The target was a LytTR family transcriptional regulator from Bacillota, possibly a single domain of it.

Target sequence: MSDCTIAAQVLEKREEPAEYLVDRMIRICRDQLMLPIRQTMERIDCHEICFMESRGHNVYIYTKNREIRIYQKLTDLVDLLPDYFHQCHKSYIVNLEYVVRLERTLLYMADGRMVPVSRTHQAETKEIYENYVNA

Starting nanobody, numbered sequentially along the chain: EVQLQESGGGLVQAGGSLRLSCAASGRTNSIVITGWFRQAPGKEREFVAEILWRSSYTYYADSVKGRFTISRDNAKNTVYLQMNSLKPEDTAVYYCAAIVIGPPDWDYWGQGTQVTVSS

Modelled complex:
Amino acid sequence: MSDCTIAAQVLEKREEPAEYLVDRMIRICRDQLMLPIRQTMERIDCHEICFMESRGHNVYIYTKNREIRIYQKLTDLVDLLPDYFHQCHKSYIVNLEYVVRLERTLLYMADGRMVPVSRTHQAETKEIYENYVNA
Amino acid sequence: EVQLQESGGGLVQAGGSLRLSCAASGRTNSIVITGWFRQAPGKEREFVAEILWRSSYTYYADSVKGRFTISRDNAKNTVYLQMNSLKPEDTAVYYCAAIVIGPPDWDYWGQGTQVTVSS
Repeated sequence: MSDCTIAAQVLEKREEPAEYLVDRMIRICRDQLMLPIRQTMERIDCHEICFMESRGHNVYIYTKNREIRIYQKLTDLVDLLPDYFHQCHKSYIVNLEYVVRLERTLLYMADGRMVPVSRTHQAETKEIYENYVNA
Repeated sequence: EVQLQESGGGLVQAGGSLRLSCAASGRTNSIVITGWFRQAPGKEREFVAEILWRSSYTYYADSVKGRFTISRDNAKNTVYLQMNSLKPEDTAVYYCAAIVIGPPDWDYWGQGTQVTVSS
């Protein structure tokens, strides 16, 4: 059986007991991400995810077909995600499988969307993307 | 430049199977996504299936899901479309296409291969 990683806990402190919070923890197993969406846990294949964006206290996960909002810190997610994800900005994680072009300050995604690269991430993003393309 | 060449089309009876091939050449290391489109006479070209070049993750149009399988041979620069349980409605010219590093558009196309499904 493959290892499954329990990563960031979803901290929604409304009416839910502690045991319920454990059941709603974000998990990943073999590129399958388990996310608490509404009243259930949904499975999403990481290869569907184009990029993620942090806004306020939420992370927005953008796939080809959906926008999924979860209450989570982006930095807690980055350590869970497979190695084809890269955090290029304090507020953005991209899936390198969907990147078609890197400018100094922008990543261009295959669906036409653009993701900013922060100044502090520019050198690492360049290195990671170049290694990815040339591997 | 990337060049794409389809093969494997033909005439098949309803319920039958056919496998299409798309051979990629040129700057194939620039490919991000490849896929299949089809165009029936008098209709607009429609998406059929796509595959991420690196991971081989796949996506399908609803009309073919469960019947068609796109795959890639990692040792070859070739993408396949296995078409099972074929219906007369699947009759079309099938085109291979690619998105490459650069603009996020389907900019590279093959010449097409005819698939005809008889009842």

All structures and binding effects described here were predicted by computation, and none was measured.

In the first trial, the sequence containing V100T/I101L was predicted to bind more tightly than the starting design. Both substitutions lay in CDR3. The binder's I101 had rested against target V133, and leucine kept that contact while also reaching target V100. Leucine branches farther from the backbone than isoleucine, which may have helped it span the two valines. The binder's own position 100 only grazed the target as either valine or threonine. Leucine was thus the likelier contributor, though the pair was not separated. Both were carried forward as the running best.

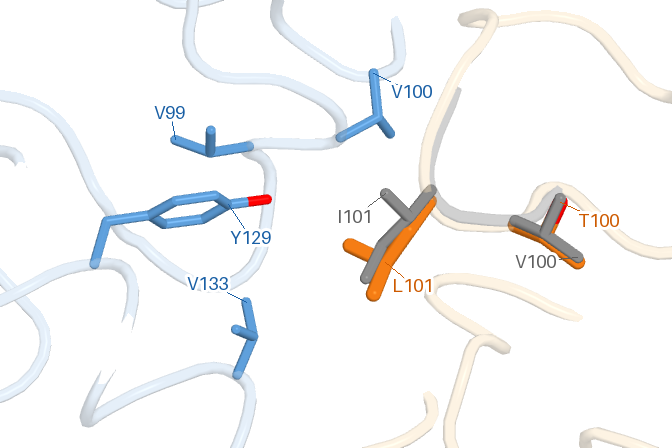
Binder substitutions I101L and V100T near target V99, V100, Y129 and V133, with old side chains in gray, new ones in orange and target residues in blue. The close-ups each come from a single predicted structure, whose polar contacts are dashed; a bond that most other predictions lack is treated as absent in the text.

Predicted binding after S55K/G102L fell sharply, and the pair was discarded. In CDR2, S55 had lain against target H47 and hydrogen-bonded to target E97. In CDR3, G102 had formed a backbone-to-backbone hydrogen bond with target V100. The variant could not be placed reliably on the target, so its contacts were unknown. Two small residues had become large ones, making crowding a plausible cause at either site.

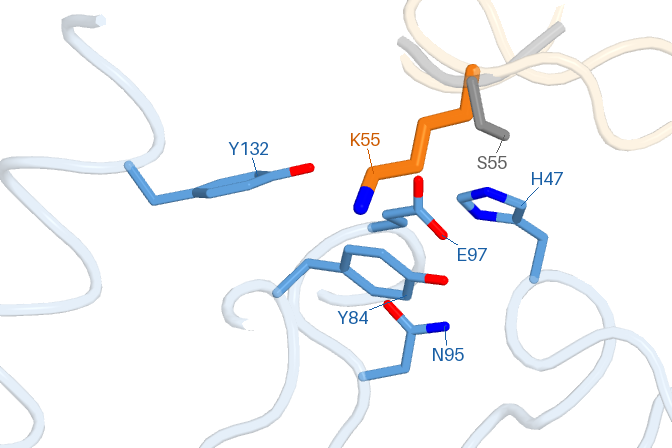
S55K, with the variant overlaid on the earlier design's pose, near target H47, E97 and Y132.

The next trial, T58A/D107G, improved modelled binding and became the running best. Neither position 58 in CDR2 nor position 107 in CDR3 touched the target consistently, before or after. The differences appeared elsewhere: binder Y59 gained a hydrogen bond to the backbone of target H47, binder I99 settled against target A110, and binder P104 lost contact with target V100. The substitutions may have let the loops sit differently, but the contacts did not show how, or which one mattered.

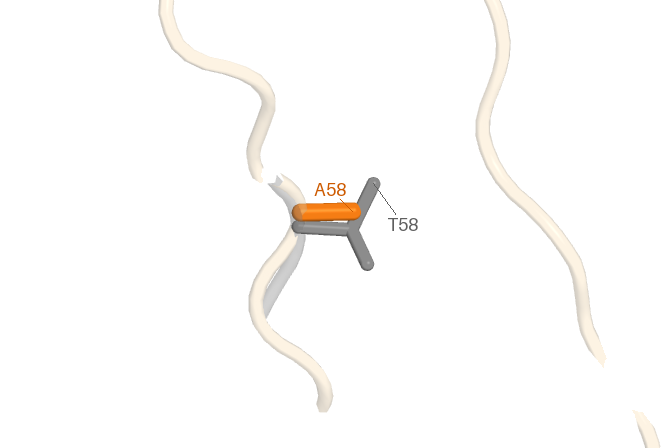
T58A in the binder, with no target residue near enough to be drawn.

Y57N/L101Q, when placed in the running best, shifted predicted binding strongly for the worse and was dropped. The ring of Y57 in CDR2 had covered target D45, H47 and E48, with a hydrogen bond to E48. The smaller asparagine reached only H47. Glutamine at 101 stayed against target V100 and hydrogen-bonded to target Y129, but gave up V133. The binder also lost its hydrogen bonds from S55 to target E97 and from Y59 to target H47, along with the I99 contact on target A110. One new polar contact apparently could not make up for so much lost packing.

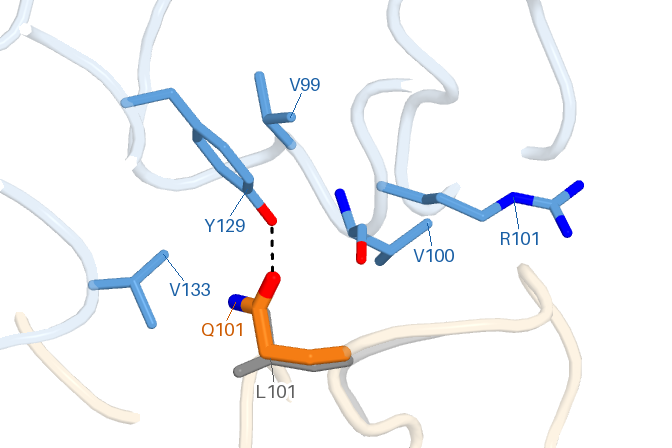
L101Q among target V99, V100, R101, Y129 and V133.

With S55P/P104V, the computed fit to the target was far poorer than that of the running best, which stayed in place. Proline at 55 lay against target H47 and E97 but had no hydroxyl to bond with E97. In CDR3, valine at 104 exchanged proline's contact with target G112 for contacts with target V100 and Y108. The Y59 bond to target H47 and the I99 contact on target A110 disappeared too. Because proline restricts the backbone, adding one and removing another could have disturbed both loops.

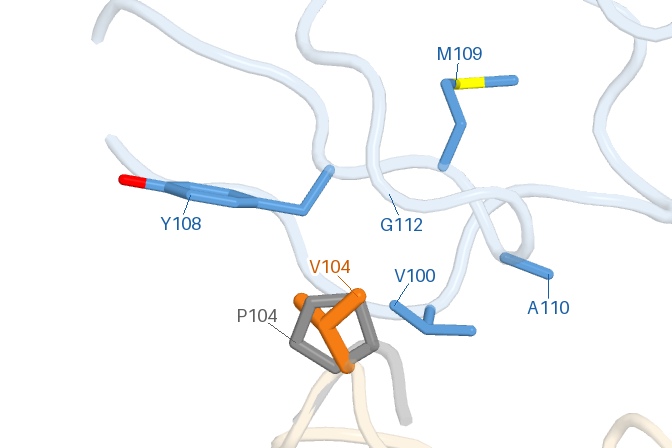
P104V beside target V100, Y108, A110 and G112.

The affinity predicted for E50K/Y59R showed a steep decline from the running best, and neither CDR2 substitution was kept. E50 had formed a salt bridge with target K64, whereas lysine put a second positive charge beside it. Y59 had leaned on K64 and hydrogen-bonded to target Y98 and the H47 backbone. Arginine gave these up for packing and a salt bridge with target E48, and binder S55 slipped off H47. Repulsion at K64 was a likely cause, although the loss of the tyrosine may have counted as well.

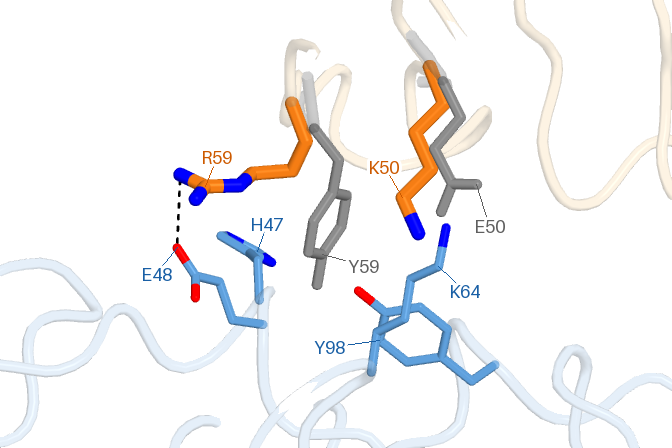
Y59R and E50K near target H47, E48, K64 and Y98.

The sequence containing D105G was predicted to bind more tightly, and it became the running best. The aspartate in CDR3 had only brushed target A110, while glycine formed a backbone-to-backbone hydrogen bond with that loop residue. Next door, binder P104 regained target V100 and added target Y108. Here the gain belonged to a single substitution. Glycine has no side chain and allows unusual backbone angles, which probably let CDR3 lie closer to the target.

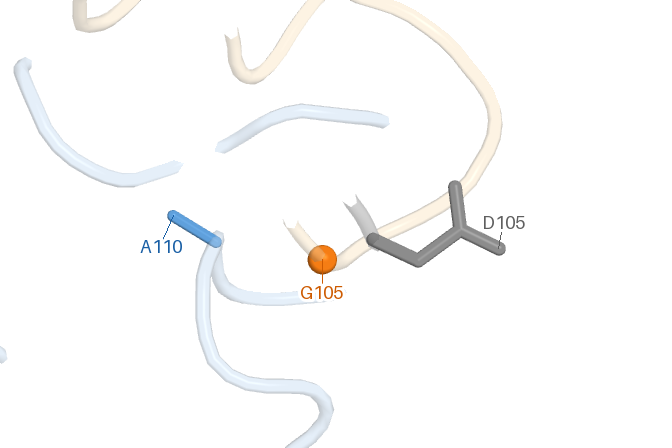
D105G next to target A110.

After G102E, modelled binding was greatly reduced, so glycine stayed. The glutamate formed a salt bridge with target R101, but the backbone hydrogen bond to target V100 was gone. Binder P104 also lost its contacts with target V100, Y108 and G112. Making room for a side chain seemed to have moved this stretch of CDR3 away from the target's strands, at a cost that the charge pair did not repay. The same explanation would fit the earlier variant containing G102L.

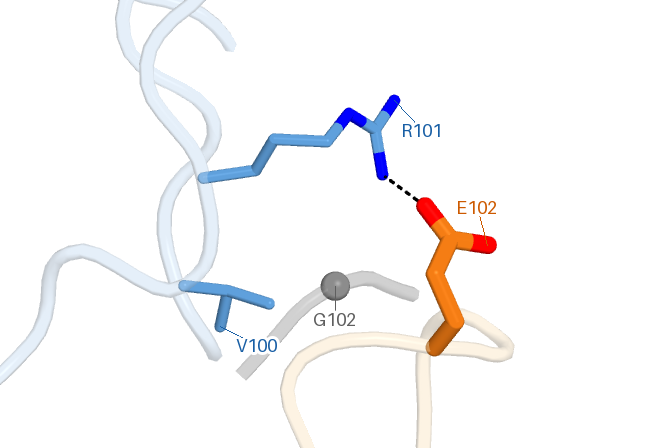
G102E beside target V100 and R101.

Another trial, R54W/Y59L, worsened predicted binding and was not adopted. R54 in CDR2 had lain along target Y132 and hydrogen-bonded to its backbone. Tryptophan packed against Y132 and V133 without that bond. In the current running best, Y59 rested on target K64 and hydrogen-bonded to target N65, whereas leucine touched target E48 instead. Each site had traded a hydrogen bond for different packing, which may explain the decline, though their shares could not be told apart.

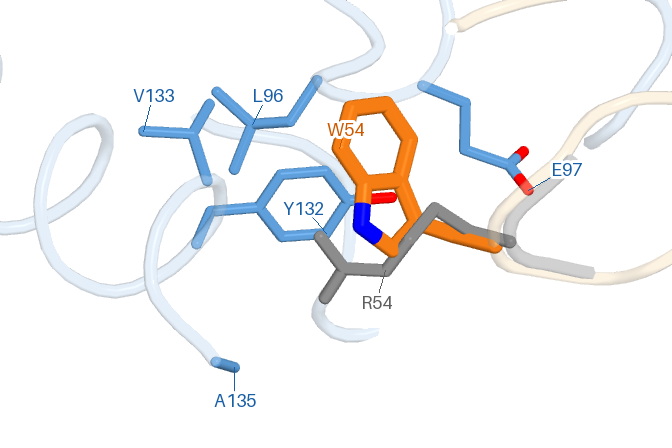
R54W near target E97, Y132, V133 and A135.

Placing L52Y/Y57L in the running best made computed binding much less favorable, and the pair was set aside. L52 in CDR2 had nestled against target E97 and Y98, but the bulkier tyrosine retained only Y98. Leucine at 57 still touched target H47 and E48, yet lost D45 and the hydrogen bond to E48. Contacts from binder I33 to target Y98 and from binder I99 to target A110 vanished, as did the S55 bond to target E97. As with asparagine, a smaller residue at 57 covered less of the target, although L52Y may also have unsettled the fit.

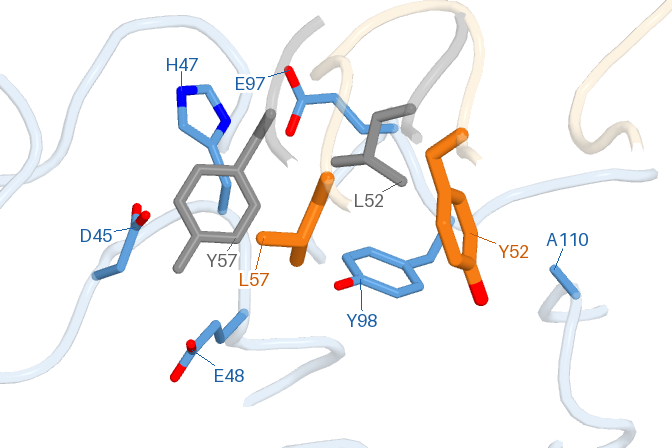
Y57L and L52Y with target D45, H47, E48, E97 and Y98.

For I33V/I99Y, the predicted interaction was far weaker than that of the running best, so both isoleucines remained. Shortening I33 in CDR1 removed its contact with target Y98 and left only a glancing approach to target A110. Tyrosine at 99 in CDR3 kept A110 and added target V100. However, binder P104 lost V100, and binder L52 and S55 both lost their hold on target E97. The larger ring may have displaced its neighbors, while the valine may have left a gap.

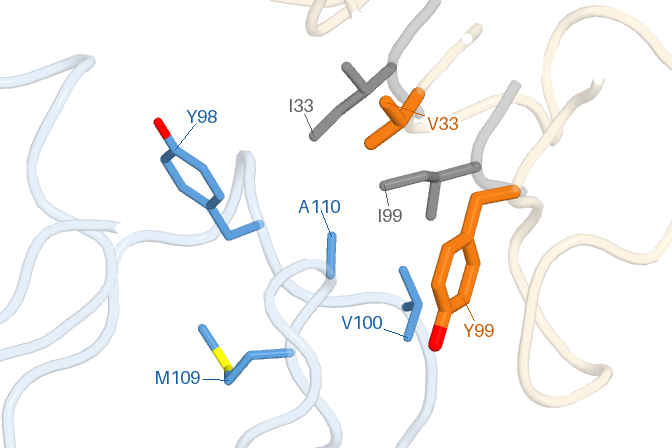
I99Y and I33V near target Y98, V100, M109 and A110.

Expected affinity with S55N/Y59D fell well below the running best, and this pair too was rejected. Asparagine at 55 hydrogen-bonded to both target H47 and E97, so its own contacts offered no obvious reason for the drop. Aspartate at 59 scarcely reached target K64 and N65, losing the tyrosine's packing and hydrogen bond. That made Y59D the more visible suspect. A negative charge near a lysine was apparently of little use on so short a side chain.

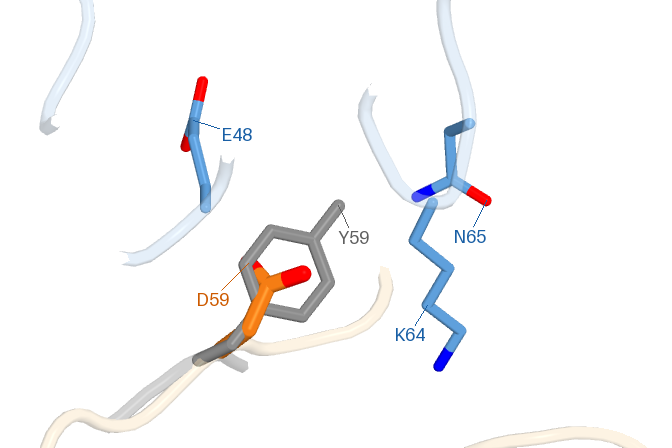
Y59D near target E48, K64 and N65.

The sequence containing R54P/Y59E was predicted to bind far more loosely and was not carried forward. No dependable bound structure emerged, so the explanation could rest only on what had been removed. Proline could not reproduce arginine's hydrogen bond to the backbone of target Y132 and may have distorted CDR2. Glutamate lacked the ring that had rested on target K64.

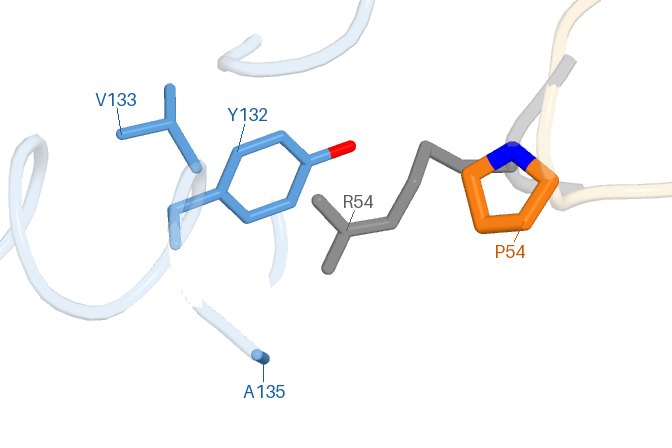
R54P, with the variant overlaid on the earlier design's pose, near target Y132, V133 and A135.

Modelled binding after E50G was reduced, and the glutamate was retained. E50 had both packed against target K64 and formed a salt bridge with it, while glycine made no lasting contact. This single substitution showed that E50 contributed in its own right, probably through that charge pair. The decline was milder than with E50K/Y59R, consistent with repulsion costing more than simple removal, though the earlier variant had also lost Y59.

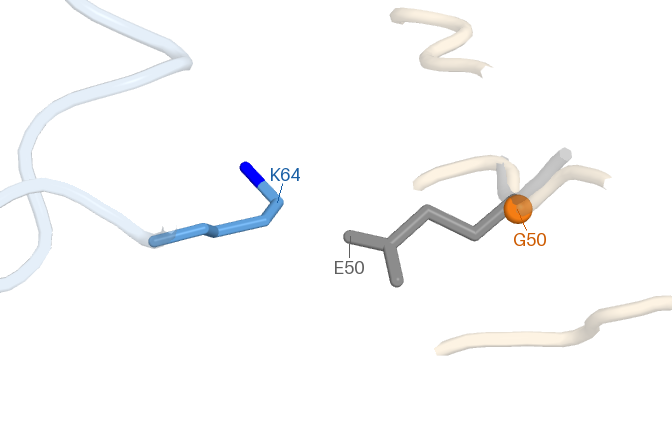
E50G opposite target K64.

A trial of G102P greatly worsened predicted binding, leaving the running best unchanged. The variant had no trustworthy position on the target. Proline lacks a backbone amide hydrogen and constrains the chain, and either property could have broken glycine's backbone pairing with target V100. Together with the glutamate and leucine variants, this suggested that position 102 had little tolerance for a side chain.

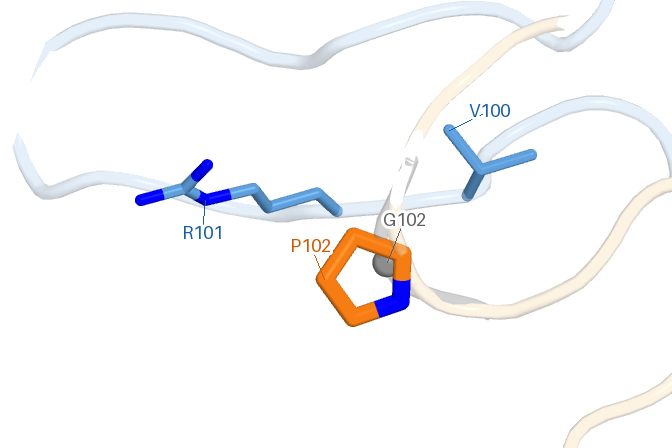
G102P near target V100 and R101.

Y57W, when placed in the running best, left predicted binding about where it was, and tyrosine was kept. Tryptophan covered the same target residues, D45, H47 and E48, and hydrogen-bonded to D45 in place of E48. Unlike asparagine and leucine, it preserved both the broad contact and a hydrogen bond, which probably explained why it was tolerated.

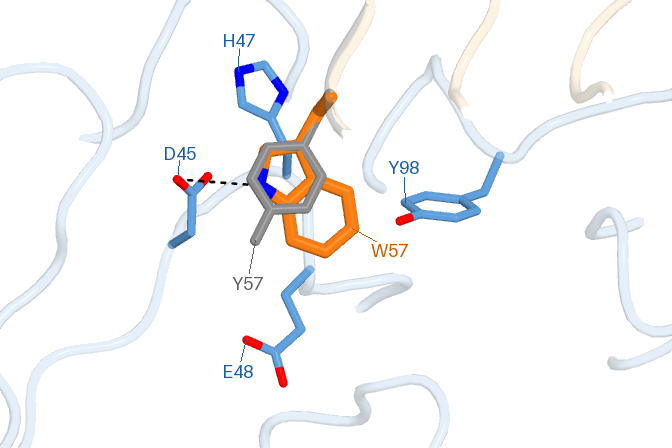
Y57W against target D45, H47 and E48, with Y98 nearby.

The best design overall carried T58A/V100T/I101L/D105G/D107G. It was predicted to bind far better than the starting nanobody, with a confidently modelled interface.

Final sequence: EVQLQESGGGLVQAGGSLRLSCAASGRTNSIVITGWFRQAPGKEREFVAEILWRSSYAYYADSVKGRFTISRDNAKNTVYLQMNSLKPEDTAVYYCAAITLGPPGWGYWGQGTQVTVSS

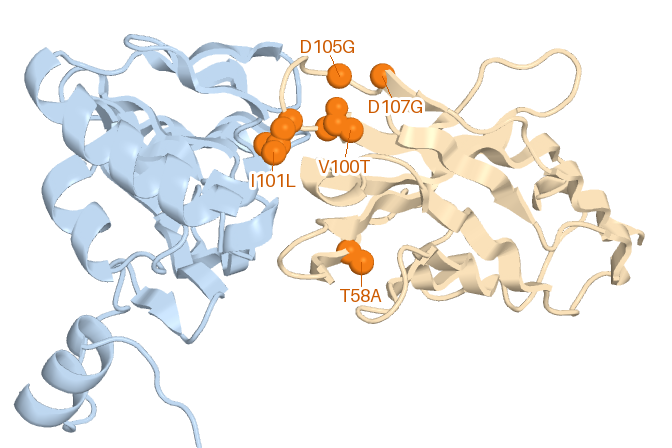
The whole final complex, with the target in pale blue, the binder in pale orange and side chains that differ from the start as orange spheres.

Taken together, the predictions favored a CDR3 that lay close to the target and bonded through its backbone. Glycine at binder position 102 paired with target V100, and glycine at 105 paired with target A110. Nonpolar binder side chains filled in around them: L101 on target V100 and V133, P104 on target V100, Y108 and G112, I99 on target A110, and V32 and I33 from CDR1 on target V100 and Y98.

In CDR2, the predictions favored an acidic residue at 50 facing target K64, and a large aromatic able to hydrogen-bond at 57, over target D45, H47 and E48. They also supported keeping L52 against target E97 and Y98, R54 at target Y132, a small polar S55 at target E97, and Y59 at target K64 and N65, although these were only ever changed in pairs. The changes to avoid, by these predictions, were replacing glycine 102, removing or reversing the charge at 50, shrinking the aromatics at 57 and 59, and putting proline at 54 or 55. Neither new salt bridge, to target E48 or R101, made up for the packing and hydrogen bonds lost along with it.